Designing a minibinder against rRNA adenine N(6)-methyltransferase

The target was an rRNA adenine N(6)-methyltransferase from Bilateria.

Target sequence: MFQREFALRLVAKPGDKSYCKLSINTQLLARVDHLMKVGKNNFGPPPEVESSVVRIEPKNPPPPINFQEWDGLVRITFVRKNKTLSAAFKSSAVQQLLEKNYGIHCSIHNIIIPEDFSIADKIQQILTSTGFSDKRAHSMDIDDFMRLLHGFNAEGIHFS

Starting minibinder: PETLPIILQFKDDELKSIFVIRRDDDPKPSVFVVKSRNDDDREEVAKKLKGLVEEEFSERMRRILKIILEELAKISPVARELYDELFN

In silico complex, binder last:
Amino acid sequence: MFQREFALRLVAKPGDKSYCKLSINTQLLARVDHLMKVGKNNFGPPPEVESSVVRIEPKNPPPPINFQEWDGLVRITFVRKNKTLSAAFKSSAVQQLLEKNYGIHCSIHNIIIPEDFSIADKIQQILTSTGFSDKRAHSMDIDDFMRLLHGFNAEGIHFS
Amino acid sequence: PETLPIILQFKDDELKSIFVIRRDDDPKPSVFVVKSRNDDDREEVAKKLKGLVEEEFSERMRRILKIILEELAKISPVARELYDELFN
């Protein structure tokens, strides 16, 4: 276990081994800089190789996103970050959650759900139409997840 | 202020210090040494940081700190204590 692993998770980019939910959620809300070897912004003694300093600066303006919706989507896709999104959404628990929320959405908006409705089919149609069905969370950046979330929300599918 | 950057200093995957960058006339950051051998010192630092968080942090910055500490608390008793003081 490497001594700087948590700091590496904070700064990880898509494709990095350390890329995870912490990475994308923190970087959605803030700019994150690893300052380990930088003399310009060195606070306190210069760190040895095993020490890490991370600067976190909130983004301004804030991202135009409902964080509860965002986090719901990110949790589902990062359970196994190297599975395709289509595989991640085949989970029974995920489909039950989204069907419940879709039912509430339709009730509020007076939408009649057809007799032959399938939440699995609707999810797959959205994944296909957004182009993310064969993508994996590990390779997706913030803009990718924003487009995916907006695709789901546009169809009345909600994660929170 | 619209932005209030923080600096996290880690040693051996433990959170050691939090520096809060001030944008007022004081050019020096507020420093919170959260990794201490003394229980009373840790408690005092956590309460001071809590006061700063409640009075000075935007909702966005509180959310960022909560995300980070919640994850760090899984591997750090110091972070667990701090998280509980700040958010519970």

Nothing was measured experimentally; all structures and effects on binding are computational predictions.

The first round made R60->N in the binder's second helix, and predicted affinity decreased relative to the starting design. Like arginine, asparagine hydrogen-bonded to the backbone of target K59 and lay against target P62, and it added a bond to the target's L29 backbone. The cost may have arisen elsewhere: binder F10 and I68 left target L10, and binder D13 lost its bond to the target's F6 backbone. The starting design remained the reference.

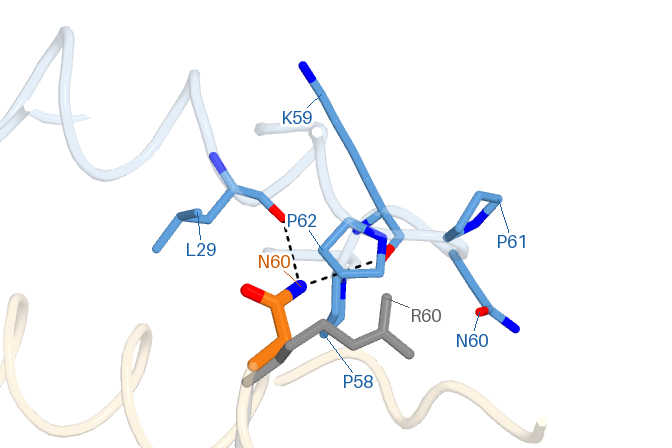
R60->N beside target L29 and P58 to P62, with the old side chain gray, the new one orange and target residues blue. Only one of the repeated predictions is pictured each time, with dashes for its possible hydrogen bonds; the text follows the consensus of the predictions, so the two can differ.

P5->T, in the binder's first strand, was predicted to improve binding. Proline had only rested against target E57, whereas threonine hydrogen-bonded to it and also touched target R55. Threonine favors strands and offers a hydroxyl and a backbone NH, both absent from proline, which probably suited this polar patch. This design became the reference.

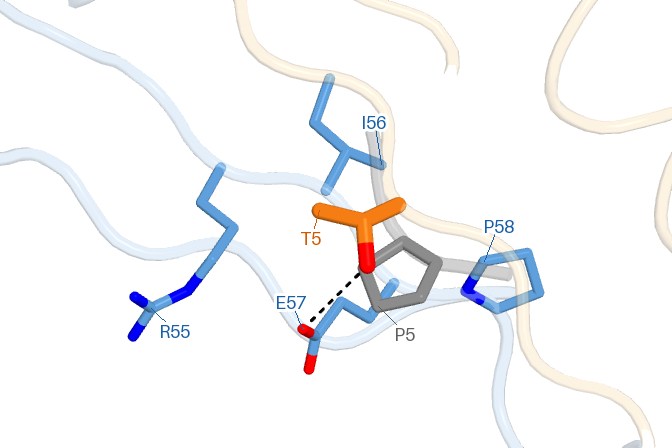
P5->T with target R55, I56, E57 and P58.

For E71->K, in the second helix, the predicted effect was negative. Lysine lay against target F6 and L22 just as glutamate had, so packing offered no explanation. Charge may have mattered, since E71 had formed a salt bridge with target R9 in the starting design, although that pairing was not seen in the reference.

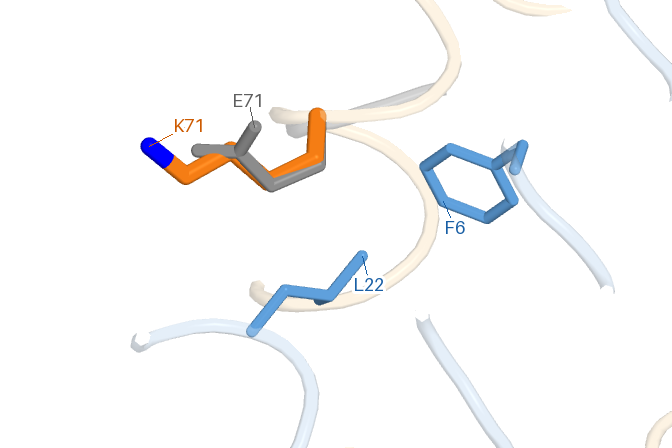
E71->K with target F6 and L22.

D12->E, in the loop after the first strand, left predicted affinity about the same. Both residues bonded to target E50 backbone to backbone, an interaction that should care little about side-chain length. The reference kept aspartate.

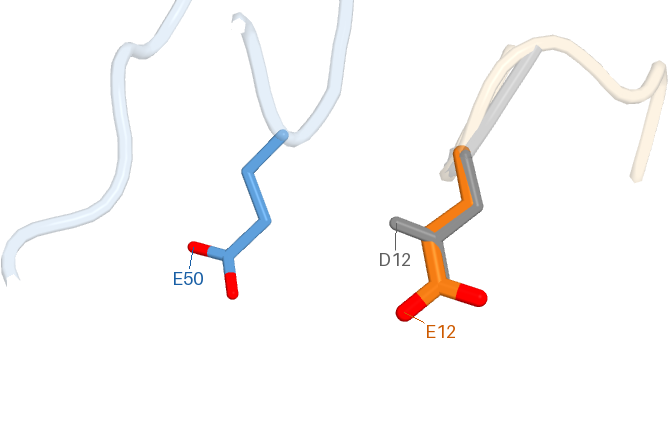
D12->E with target E50.

The next round tried I67->M in the second helix, with no appreciable change in predicted binding. Isoleucine had touched the target's F67; methionine reached target N25 and T26 instead, while binder I64 lost touch with target T26 and A30. The exchange apparently came out even and was not carried forward.

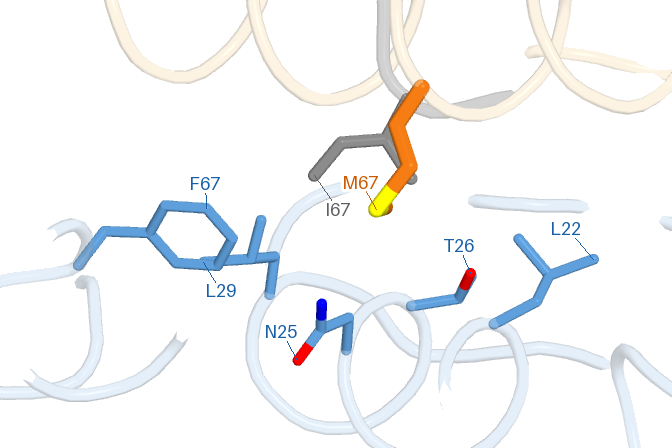
I67->M with target L22, N25, T26, L29 and F67.

With T5->L, the binder was predicted to bind much more weakly. Leucine could not supply threonine's side-chain hydrogen bond to target E57 and settled against target V53 and R55. The pose shifted and the strand slipped by two residues: binder L4 replaced I6 as the backbone partner of target I56, and binder I6 replaced L8 opposite target V54. This suggested that threonine helped hold the strand in register.

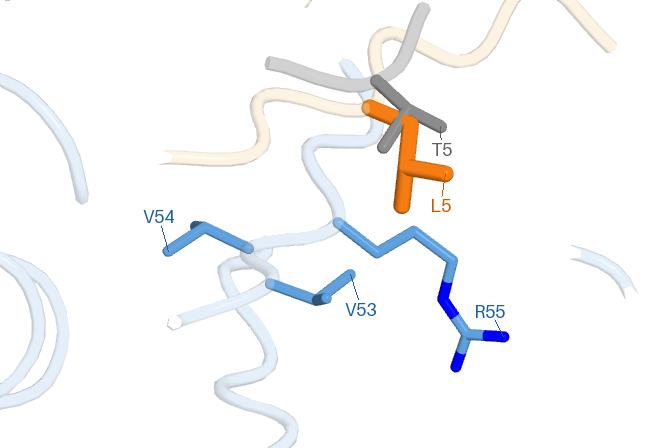
T5->L with target V53, V54 and R55, the old binder overlaid on the new pose.

D12->K had essentially no predicted effect. The backbone pairing with target E50 persisted, and placing a positive charge beside that glutamate produced no salt bridge. The reference stood.

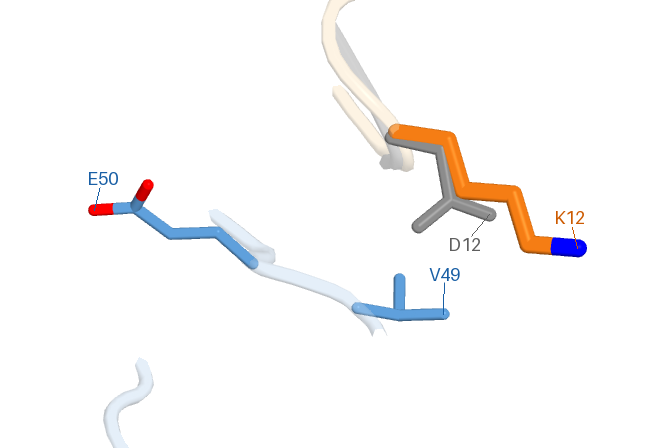
D12->K with target V49 and E50.

At the end of the first strand, K11->F likewise left predicted affinity about level. Lysine had leaned on target S51, and phenylalanine leaned on target V49. The more hydrophobic contact brought no evident benefit, so lysine stayed.

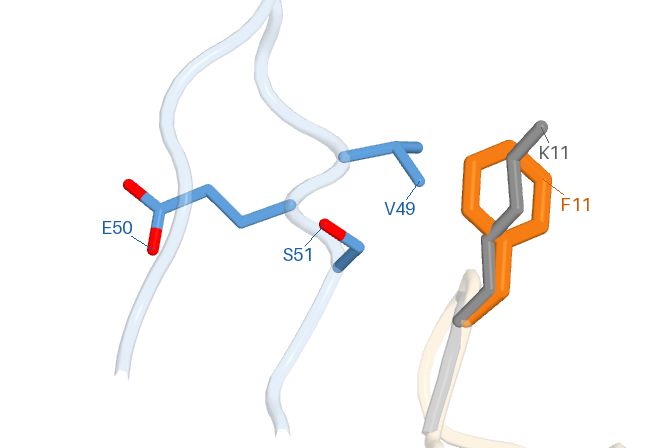
K11->F with target V49, E50 and S51.

The loop mutation D13->S was neutral for predicted binding. Aspartate had nestled against target F2 and R4, while the smaller serine only grazed target M1 and Q3. The aspartate's contacts therefore seemed dispensable, though the reference retained it.

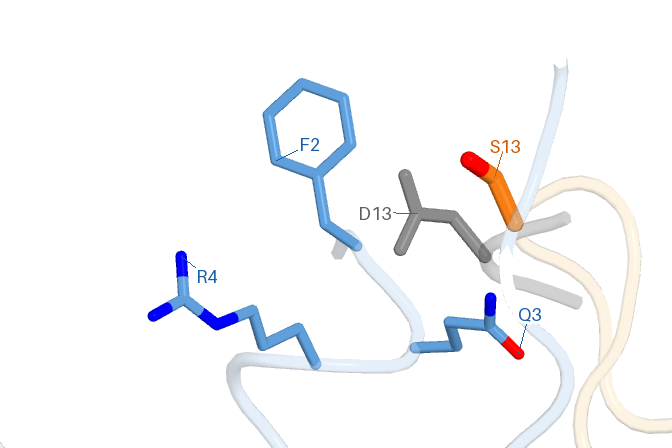
D13->S with target F2, Q3 and R4.

I75->P, late in the second helix, was predicted to impair binding. Isoleucine had covered target Q3 and F6 and hydrogen-bonded to Q3 through its own backbone. Proline lost these interactions and touched target M1 and F2 instead. Lacking an amide hydrogen, it may also have disturbed the helix, and further back binder I64 came away from target T26 and A30.

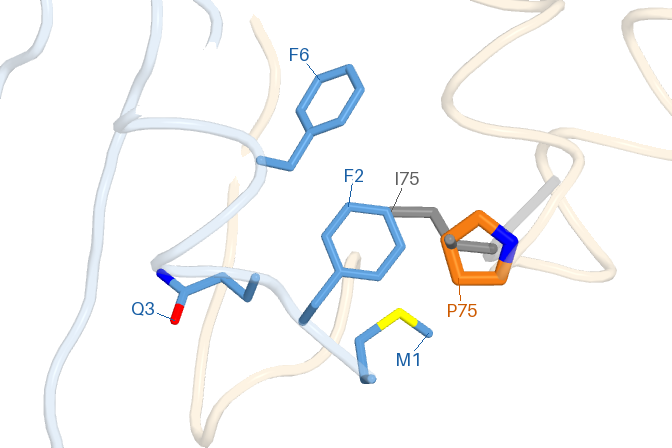
I75->P with target M1, F2, Q3 and F6.

Predicted affinity hardly moved with D12->N. Asparagine kept the backbone pairing with target E50 and added a hydrogen bond to that residue's backbone, but the mutation was not retained. With acidic, basic and neutral residues all faring alike, position 12 appeared to contribute mainly through its main chain.

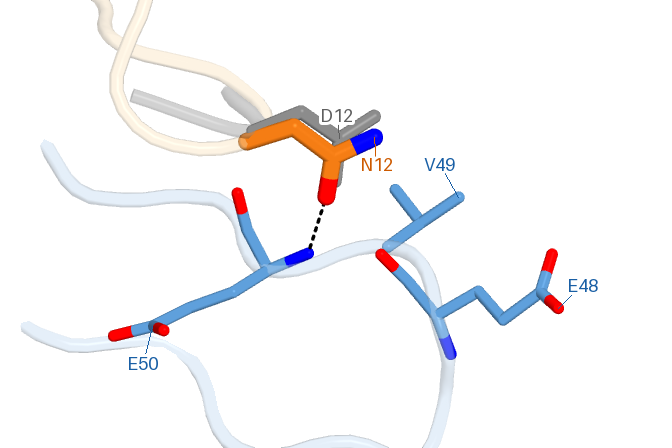
D12->N with target E48, V49 and E50.

E71->V caused a large decrease in predicted affinity. Valine still touched target F6 and L22, and the only loss was the distant hydrogen bond from binder T5 to target E57, so the contacts hardly accounted for the size of the drop. Valine removed the negative charge, as lysine had, and its poor fit to helices may have added to the penalty.

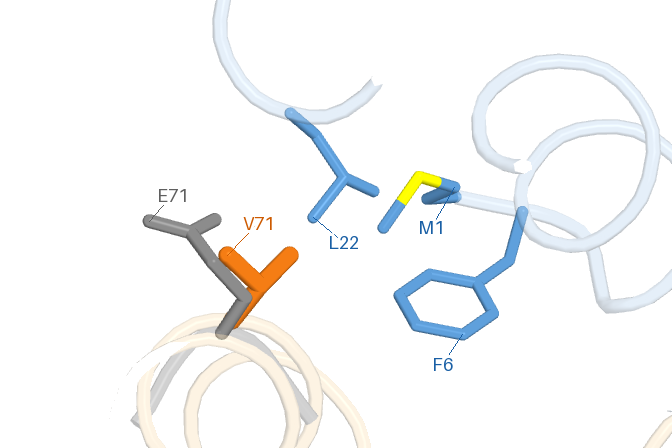
E71->V with target M1, F6 and L22.

The predicted effect of E71->W was negative too. The large ring reached target E5 and R9 as well as F6 and L22, but the pose shifted. Binder L4 took up backbone pairing with target I56, and binder T5 lost both its contact with target R55 and its bond to E57. The extra bulk may have displaced the binder. Every replacement at position 71 had fallen short, consistent with a preference for a helix-friendly acidic residue.

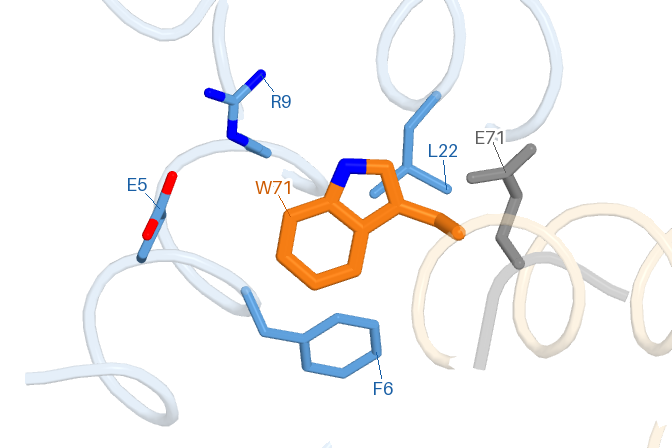
E71->W with target E5, F6, R9 and L22.

L15->N, in the binder's second strand, was predicted to impair binding severely. Leucine had hydrogen-bonded to target Q3 through its backbone, whereas asparagine made no lasting contact with the target. Binder T5 also left target E57, and binder L4 left target P58. Since the lost local bond came from the main chain, the leucine side chain may have served to support the binder's own structure and position its strands.

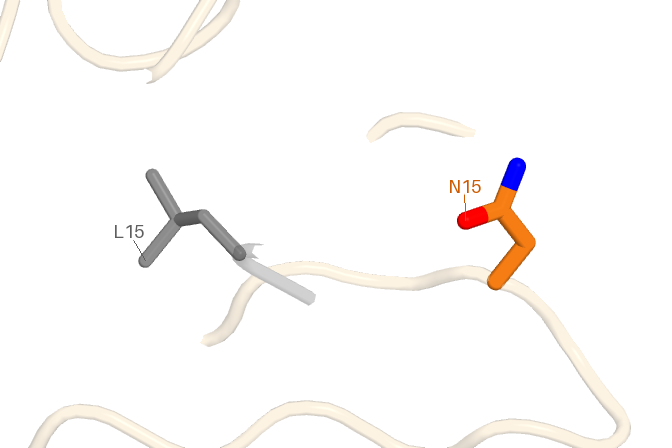
L15->N, with the old binder overlaid on the new pose and no target residue near enough to be drawn.

After L8->A, in the first strand, the binder was predicted to bind far more weakly. Alanine preserved the backbone pairing with target V54 but gave up leucine's contact with target F6. Binder F10 moved onto that ring, apparently without compensating, and binder T5 lost its bond to target E57. Strand pairing alone seemed insufficient here without a sizeable hydrophobic side chain.

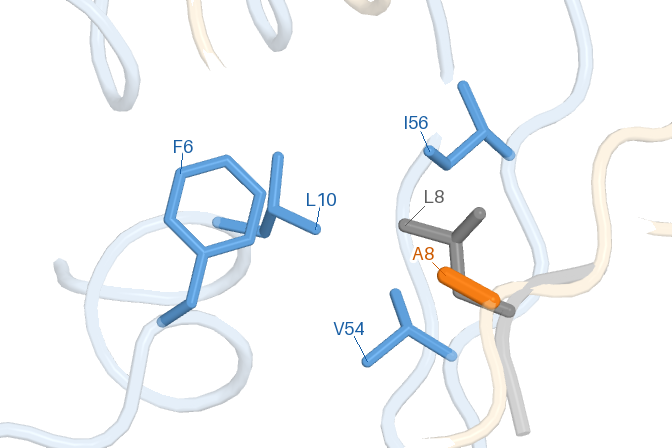
L8->A with target F6, L10, V54 and I56.

R60->N was then made in the reference carrying T5, and predicted affinity increased. Asparagine gave up arginine's contact with the target's N60, kept the interactions with target K59 and P62, and again added a bond to the target's L29 backbone. This time the losses seen in the first round did not accompany it, and binder L8 gained contact with target I56. Perhaps the short amide paid off only once T5 had secured the strand. This design became the reference.

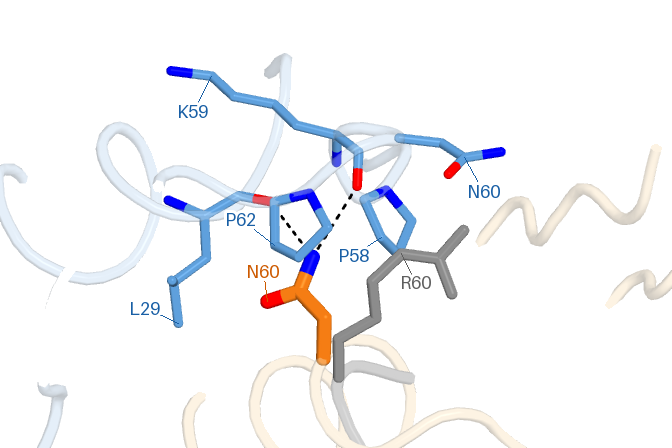
R60->N with target L29, P58, K59, N60 and P62.

I67->F was predicted to impair binding. The ring left the target's F67 for target L22, N25 and T26, while binder N60 lost its bond to the target's L29 backbone and binder D13 its bond to the target's Q3 backbone. Flexible methionine had made a similar move without penalty in the earlier reference, so the rigid, bulkier ring may have been harder to accommodate. Isoleucine stayed.

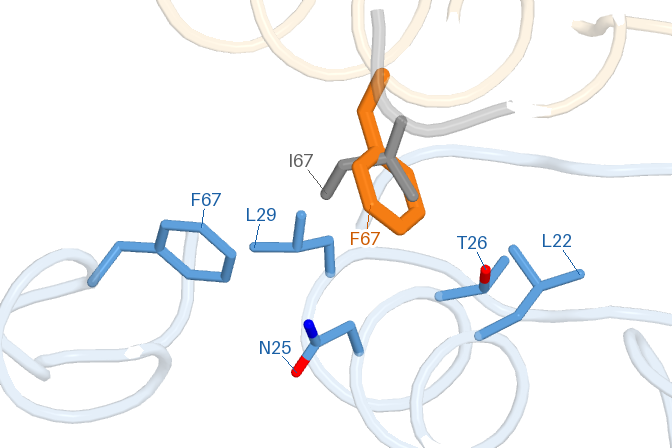
I67->F with target L22, N25, T26, L29 and F67.

The best design overall carried P5->T and R60->N. It was predicted to bind much more tightly than the starting design, and its interface was modelled with confidence.

Final minibinder: PETLTIILQFKDDELKSIFVIRRDDDPKPSVFVVKSRNDDDREEVAKKLKGLVEEEFSENMRRILKIILEELAKISPVARELYDELFN

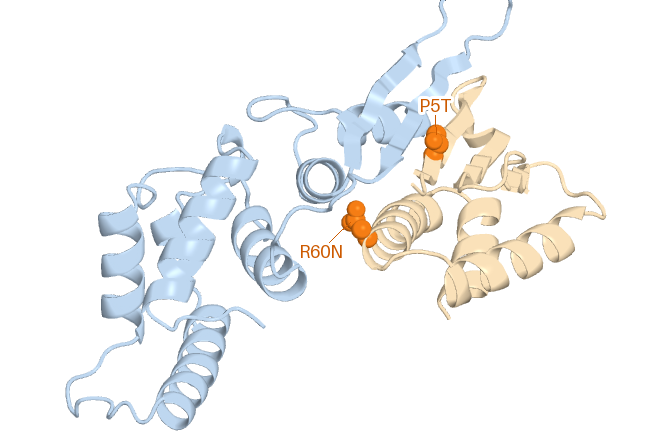
The final complex, with the target pale blue, the binder pale orange and the side chains that differ from the start as orange spheres.

For this target, the predictions favor a binder strand paired in register with the target's own, with binder I6, L8, F10 and D12 bonding to the backbones of target I56, V54, S52 and E50. Along that stretch they favor threonine at binder position 5 to hydrogen-bond with target E57, and a substantial hydrophobic residue at position 8 against target F6 and I56. Leucine is preferred at position 15, possibly for structural support, while positions 11 to 13 tolerated every substitution tried.

On the binder's helix, the predictions favor aliphatic residues at 64, 67, 68, 72 and 75, covering target F6, L29, I56, P58 and F67, though 64, 68 and 72 were never varied. They also favor glutamate at 71 and, alongside T5, asparagine at 60 to bond with the backbones of target L29 and K59. They argue against proline or leucine at binder position 5, shrinking position 8, making position 15 polar, proline at 75, lysine or valine at 71, and aromatic bulk at 67 or 71, where touching more of the target did not bring tighter predicted binding.